The target is a DUF7683 domain-containing protein from Pseudomonas, and the sequence used may represent a single domain of it. Its binding site consists mainly of strands, with adjoining loops and a helical segment, and mixes acidic side chains with nonpolar ones.

Target sequence: MKHVIEVFDRQTEDLLLTVDVPASRRKALRALMNWQQPDDEFDGHDLSSEQVKVLEDWTGKSLLGANNVVQLVCTE

Starting design, a minibinder of 77 residues: SRRVTLFVPVPAPNADADVLVVDAEDDRPILERVLRANSSGRLVFEVPAVPEAVRVFTRQLVGGREEEREMKYRLMR

Modelled complex:
Amino acid sequence: MKHVIEVFDRQTEDLLLTVDVPASRRKALRALMNWQQPDDEFDGHDLSSEQVKVLEDWTGKSLLGANNVVQLVCTE
Amino acid sequence: SRRVTLFVPVPAPNADADVLVVDAEDDRPILERVLRANSSGRLVFEVPAVPEAVRVFTRQLVGGREEEREMKYRLMR
């Protein structure tokens, strides 16, 4: 199971960046997302700016931007 | 009211796909369209952020075979 952060340009709709959430952060990710059900972690999520700021800290990548759309998805 | 843009992957970029979006709680239809996937292989569309989650069904003809997918997205309100 792998969680991936996807960053898109809102205007061009291009995929700008994909970043893996480190496996070491899986428990922290569950807390960040406040998942209530076991299967919630498999869903796609649009992310709040607050959530994105935490993910920037974990990954060291610039994700937040006025023209960015950021999604969290689960892949196998 | 608030709207959320979703980027939903499909098998083939730069090609049409059928999309059906329903409220994940009661399967009430929200959107039914034919959309063209962009060069990154994504369908891009807006949905209202009223449902907590939506279920997205896509159908795309790839090499003469129908490829169907289901993805669920939870929406930040």
């Amino acid at each position: 199971m792998k969680h991936v952060i996807e960053v898109f340009d809102r205007q061009t709709e291009d995929l700008l960046l994909t970043v893996d959430v480190p496996a070491s952060r899986r428990k922290a990710l569950r807390a960040l997302m406040n998942w209530q059900q076991p299967d919630d972690e498999f869903d796609g999520h649009d992310l709040s700016s607050e959530q994105v700021k935490v993910l920037e800290d974990w990954t060291g990548k610039s994700l937040l931007g006025a023209n960015n759309v950021v999604q969290l998805v689960c892949t196998e | 009211s608030r709207r959320v843009t979703l980027f939903v992957p499909v098998p083939a970029p730069n090609a049409d796909a059928d999309v059906l979006v329903v409220d994940a709680e009661d399967d009430r239809p929200i959107l039914e369209r034919v959309l063209r996937a962009n060069s990154s292989g994504r369908l891009v569309f807006e949905v209202p952020a009223v449902p907590e989650a939506v279920r997205v069904f896509t159908r795309q003809l790839v090499g003469g075979r129908e490829e169907e997918r289901e993805m669920k997205y939870r929406l930040m309100r």

All structures and effects on binding described here are inferred by computation, and none is observed experimentally. In the starting model, strand 6 of the binder pairs through its backbone with target G44 and D46, while strand 1 forms a backbone hydrogen bond to target Q71. Each trial alters the working design, meaning the best design so far, and is compared with it.

Trial 1 introduces Y73N in strand 6, where the binder's tyrosine rests against target G44. The substitution is predicted to be strongly deleterious. The variant cannot be placed reliably on the target. Because glycine leaves the neighbouring backbone exposed, a plausible inference is that a broad ring covers this surface as a small polar amide cannot.

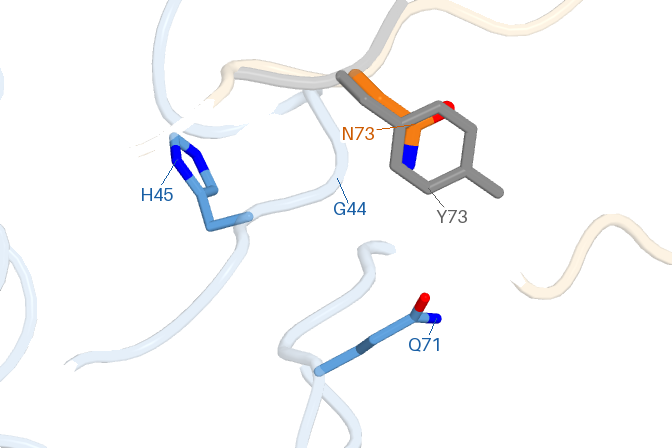
Y73N beside target G44, H45 and Q71, with the old side chain in gray, the new one in orange and target residues in blue. Here and below, any dashes link polar atoms that lie close in one sampled model; the text counts only contacts that most of the models share.

Trial 2 tests L6I+M76I. Binder L6, in strand 1, only grazes target Q71, whereas the loop residue M76 contacts target D46, L47 and S48 and forms a backbone hydrogen bond to D46. The pair is predicted to be neutral and is not retained. I76 keeps the hydrogen bond but no longer reaches S48, which suggests that this contact is dispensable.

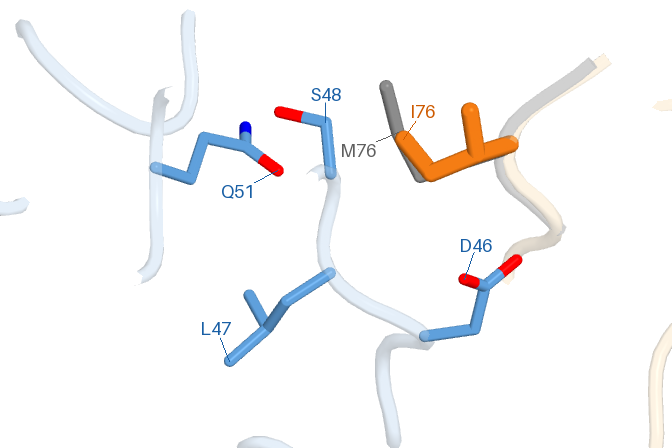
M76I with target D46, L47, S48 and Q51.

In trial 3, F7R replaces a strand 1 phenylalanine that lies among target F8, E13, V69 and Q71 and makes the backbone hydrogen bond to Q71. Predicted affinity decreases sharply, and no dependable binding mode emerges. Although target E13 offers a complementary charge, arginine probably cannot replace the ring against the nonpolar F8 and V69.

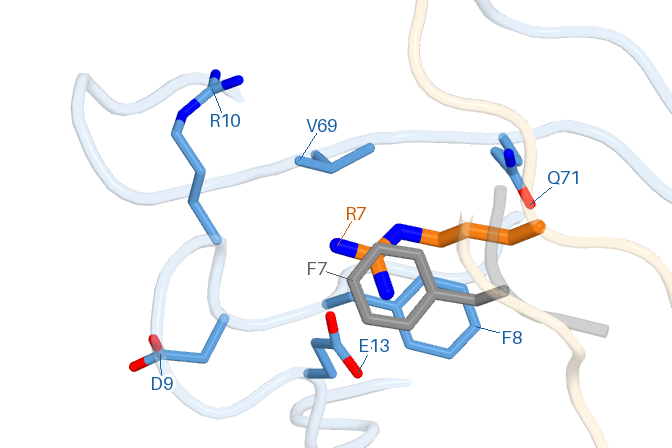
F7R among target residues including F8, E13, V69 and Q71.

Trial 4 makes the substitution V4F at a strand 1 position that touches target D46. The variant scores far below the working design. F4 still meets D46, but binder M76 loses its backbone hydrogen bond to that residue, so the larger side chain may crowd the end of the strand pairing.

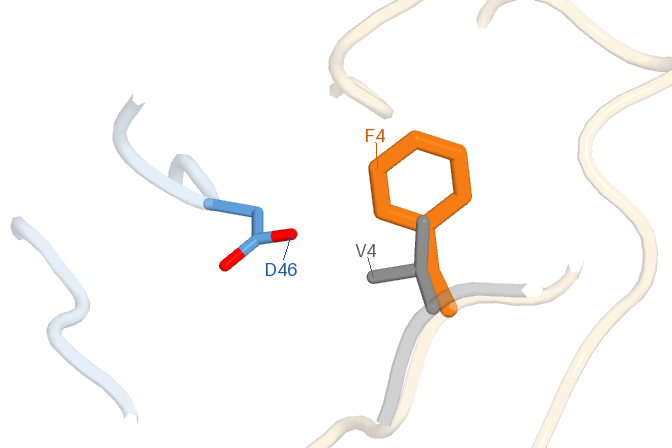
V4F next to target D46.

Trial 5 examines F7L, exchanging the ring that contacts target F8, E13, V69 and Q71 for a branched aliphatic group. This is expected to reduce affinity greatly, and the bound arrangement becomes uncertain. Hydrophobicity alone appears insufficient here, perhaps because leucine lacks the flat face and reach of phenylalanine.

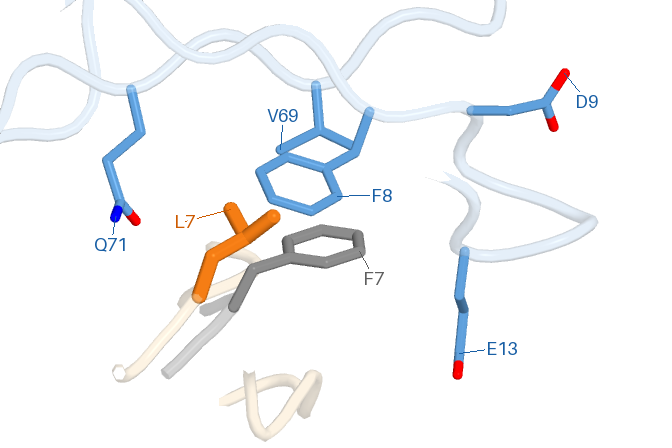
F7L with target F8, D9, E13, V69 and Q71.

Trial 6 combines Y73F+M76N, altering the tyrosine over target G44 and the methionine beside target D46, L47 and S48. Predicted affinity increases, and the variant becomes the working design. Both new residues preserve the earlier contacts, and binder M71 now touches target V73. Asparagine may suit the polar surroundings of D46 and S48, but this trial alone cannot apportion the gain between the substitutions.

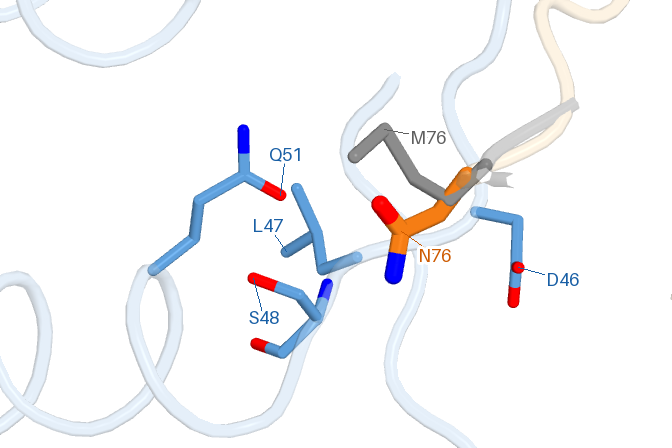
M76N beside target D46, L47, S48 and Q51.

In trial 7, K72Y removes a strand 6 lysine that forms a salt bridge with target D43 and pairs through its backbone with target G44. The variant is far inferior by the score. Y72 retains the backbone bond and still touches D43, but cannot form an ion pair. The likely cost is the loss of positive charge beside an acidic stretch of the target.

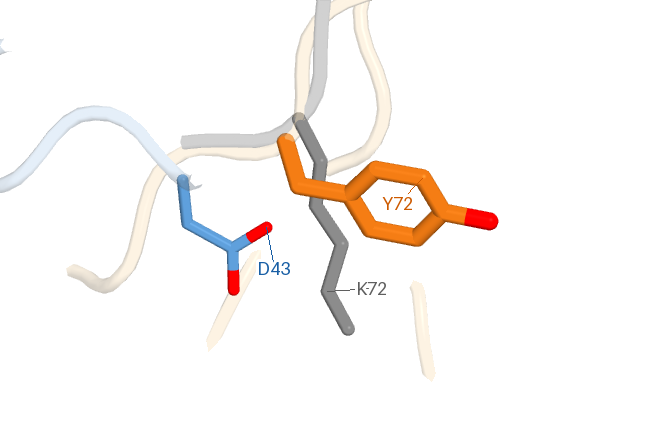
K72Y next to target D43.

Trial 8 applies F7R to the updated working design, in which the phenylalanine still sits against target F8, E13, V69 and Q71. The substitution is again predicted to be strongly deleterious, leaving no trustworthy model of the complex. The changes at binder positions 73 and 76 apparently do not relieve the dependence on this ring.

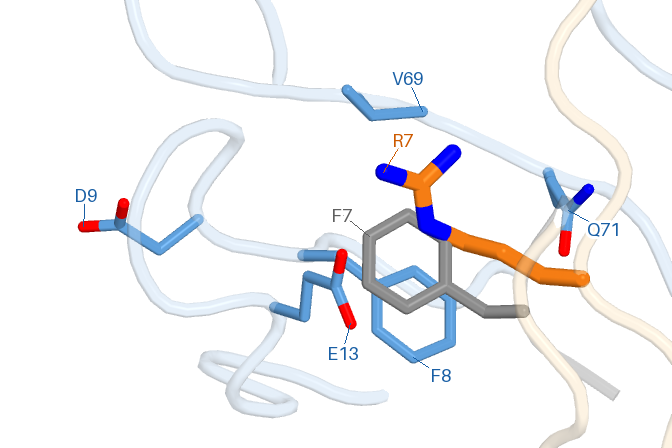
F7R with target F8, D9, E13, V69 and Q71.

Trial 9 introduces K72N+L75P, replacing the lysine paired with target D43 and a loop leucine in marginal contact with target D46. Predicted affinity decreases steeply. N72 keeps its backbone bond to G44 but loses the salt bridge, and P75 remains peripheral. Binder R74 gains a salt bridge with D43, while binder N76 loses its backbone hydrogen bond to D46. Charge removal, backbone restriction by proline or both could be responsible.

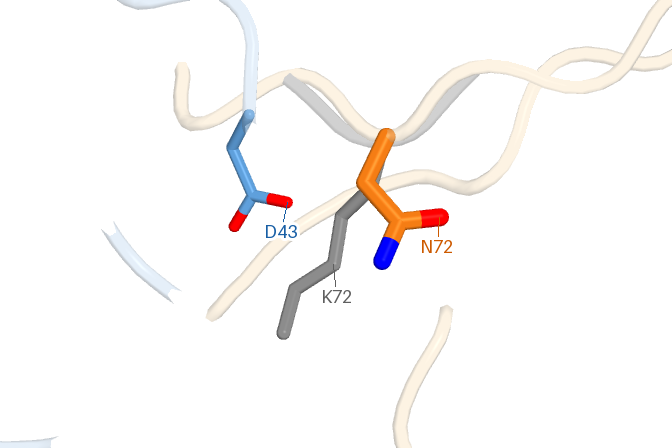
K72N beside target D43.

Trial 10, F7Q+F73L, changes both the ring beside target F8, E13, V69 and Q71 and the ring over target G44. The variant scores far below the working design, and its position on the target is unresolved. Loss of aromatic surface is a reasonable explanation, although the individual effects cannot be separated.

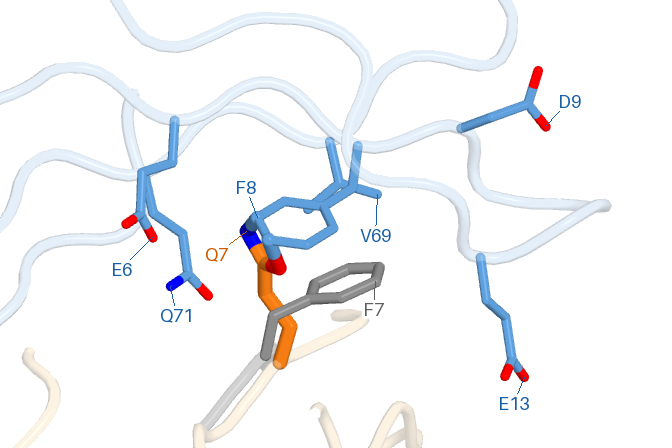
F7Q among target residues including F8, E13, V69 and Q71.

Trial 11 makes the reversion F73Y, restoring a hydroxyl to the ring that covers target G44. The change is predicted to be neutral, so the working design keeps F73. Tyrosine makes the same contact. Since this variant differs from the starting design only by M76N, the gain in trial 6 probably derives mainly from the asparagine, though its unchanged contacts do not show why.

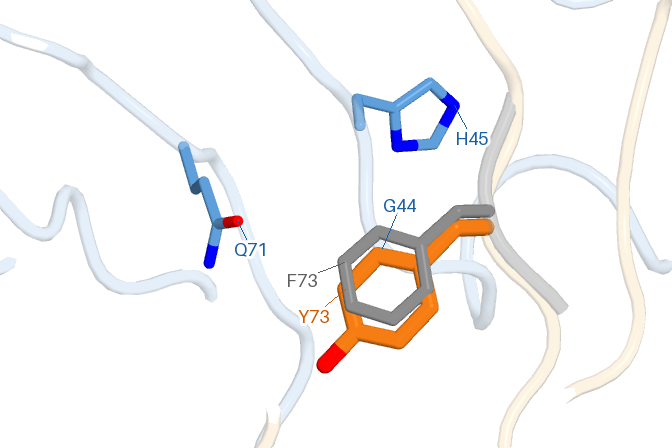
F73Y with target G44, H45 and Q71.

In trial 12, F7Y+F73L adds a hydroxyl to the ring among target F8, E13, V69 and Q71 and replaces the ring over target G44 with leucine. The variant is inferior by the score. Both positions keep their contacts, and binder S40 gains a hydrogen bond to the backbone of target L15, so the contacts do not account for the decline. The penalty is milder than in trial 10, which shares F73L, suggesting that position 7 accommodates tyrosine better than glutamine.

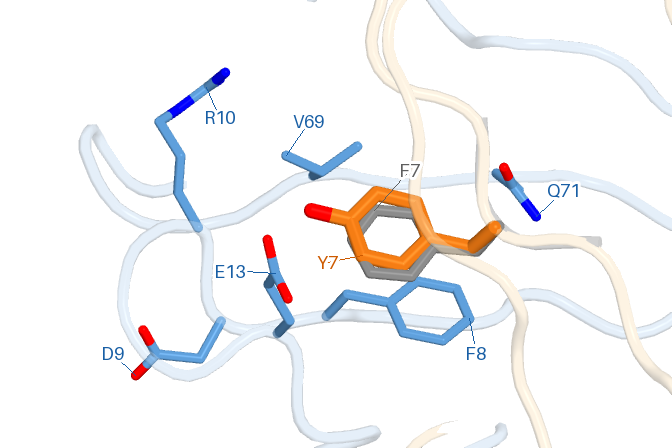
F7Y among target residues including F8, E13, V69 and Q71.

Trial 13 tests L6G+R74Q. Binder L6 lies at the fringe of target Q71. Binder R74, in strand 6, contacts target D40, D43 and H45, forms a salt bridge with D40, and pairs with the backbone of G44 and D46. Predicted affinity is essentially unchanged, and neither substitution is kept. Q74 preserves the pairing and hydrogen-bonds to D40 and D43, G6 stays marginal, and binder F73 gains contact with Q71. The salt bridge thus seems either replaceable or unimportant.

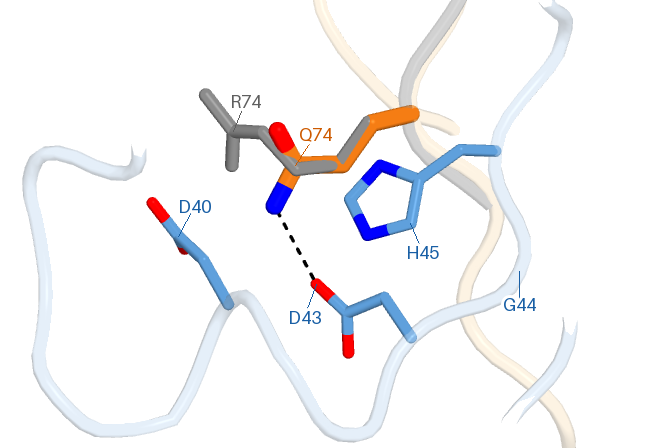
R74Q with target D40, D43, G44 and H45.

Trial 14 introduces F7T, putting a small, branched polar residue in place of the ring that spans target F8, E13, V69 and Q71. It is expected to reduce affinity markedly. T7 keeps the F8 contact and the backbone bond and adds a hydrogen bond to Q71, but no longer reaches E13 or V69. Binder T5 now touches V69, yet these additions apparently cannot compensate for the lost aromatic packing.

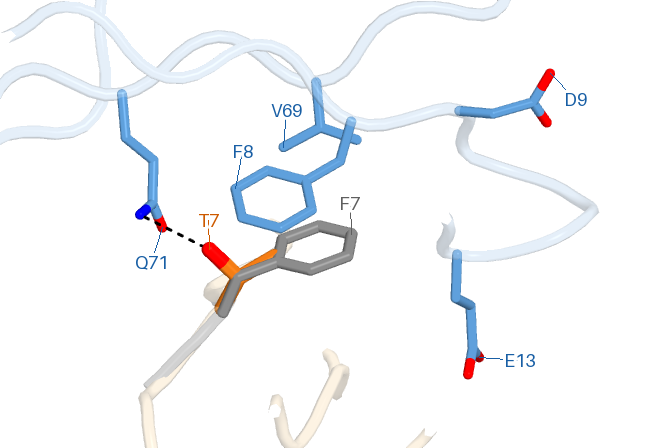
F7T with target F8, D9, E13, V69 and Q71.

In trial 15, R74A truncates the arginine that forms an ion pair with target D40 and lies along D43 and H45. The variant scores about level with the working design and is not adopted. A74 retains only the H45 contact and the backbone bonds to G44 and D46. Together with trial 13, this implies that the position contributes chiefly through its main chain.

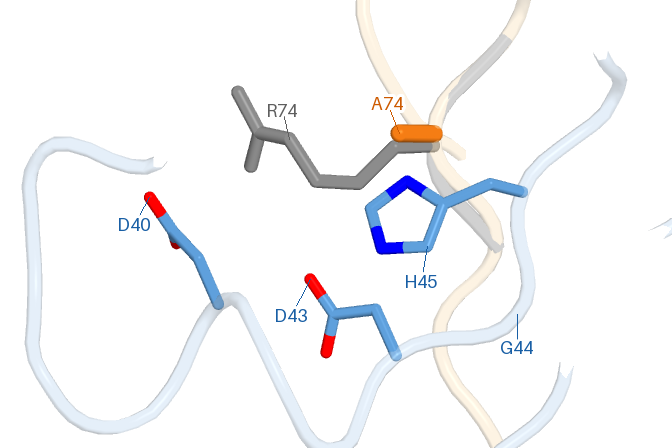
R74A with target D40, D43, G44 and H45.

Trial 16 examines F73W, enlarging the ring that rests on target G44. The substitution is predicted to be beneficial and enters the working design. W73 still covers G44 and also reaches target Q71 and V73, so the indole probably buries more surface across the target's strands. Binder K72 loses its salt bridge with D43, suggesting that the lysine's value lies in general charge complementarity more than in a fixed ion pair.

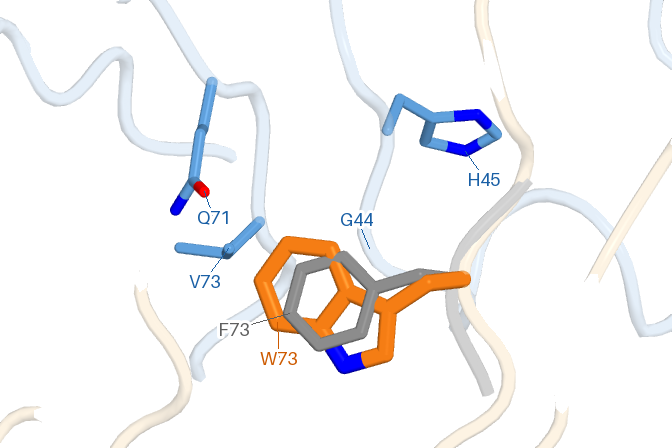
F73W with target G44, H45, Q71 and V73.

Trial 17 combines S40V+W73D. The binder's loop residue S40 makes only glancing contact with target L15, while W73 lies across target G44, Q71 and V73. Predicted affinity decreases greatly, and the variant has no reliable placement. Aspartate removes the ring and brings negative charge toward an acidic surface, which could explain the result, although a contribution from S40V cannot be excluded.

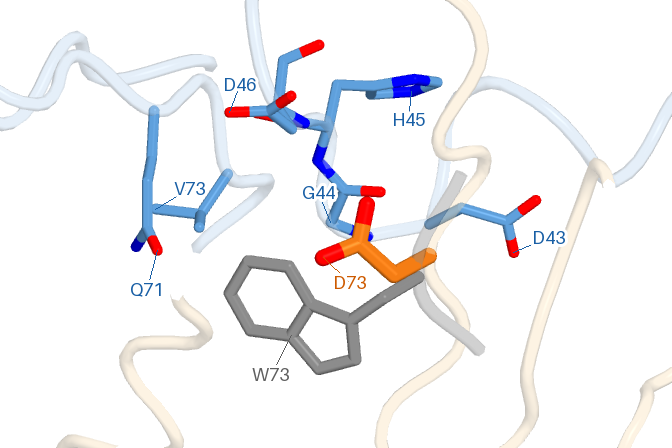
W73D, with the variant laid onto the earlier design's pose, near target residues including D43, G44, D46, Q71 and V73.

Trial 18 introduces N14R in strand 2, where the binder's asparagine has no persistent contact with the target. The variant scores below the working design. R14 likewise finds no stable partner, but the interface shifts elsewhere. Binder S40 gains a hydrogen bond to target E13, and binder R42 gains one to the backbone of target R10. Meanwhile, binder V4 and F7 lose their packing against D46 and Q71, respectively, and binder T5 loses a hydrogen bond to R10. The effect appears indirect, and the contacts do not reveal its origin.

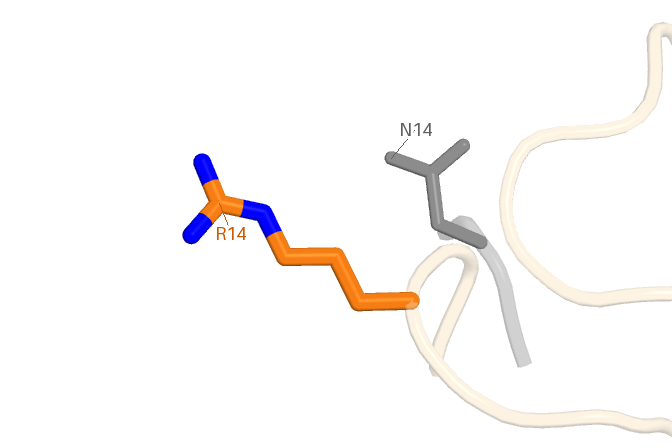
N14R, with the old binder laid onto the new pose and no target residue close enough to be drawn.

The best design overall is that of trial 16, which carries Y73W+M76N relative to the starting design and scores far above it. Its interface is predicted with confidence.

Final sequence: SRRVTLFVPVPAPNADADVLVVDAEDDRPILERVLRANSSGRLVFEVPAVPEAVRVFTRQLVGGREEEREMKWRLNR

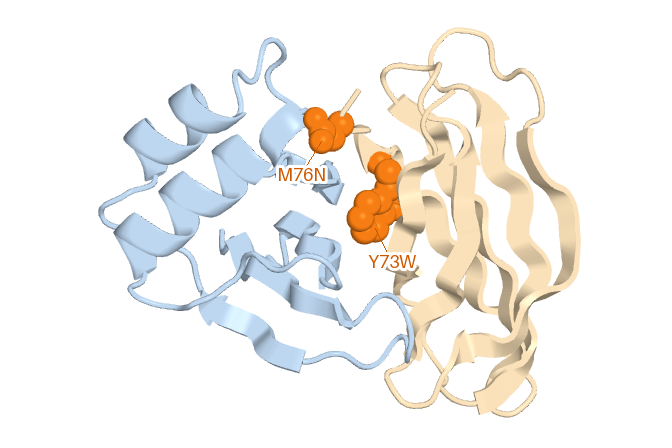
The final complex, with the target in pale blue, the binder in pale orange and the side chains from Y73W+M76N as orange spheres.

The predictions favor a binder that combines backbone pairing with aromatic anchors. Binder positions 72, 74 and 76 secure the main chain along target G44 and D46. Position 7 is best served by phenylalanine against target F8, E13, V69 and Q71, and position 73 by a large ring, preferably tryptophan, spanning target G44, Q71 and V73. Lysine is favored at position 72 near target D43, compact valine at position 4, and probably asparagine at position 76. The side chains at positions 6 and 74 appear permissive. Binder N38, R42 and V44 also contact the target, but their preferences remain untested.

The predictions disfavor a nonaromatic residue at binder position 7, a small polar or acidic residue at 73, added bulk at 4 and loss of the positive charge at 72. They also counsel against changes that disturb the backbone hydrogen bond between binder position 76 and target D46.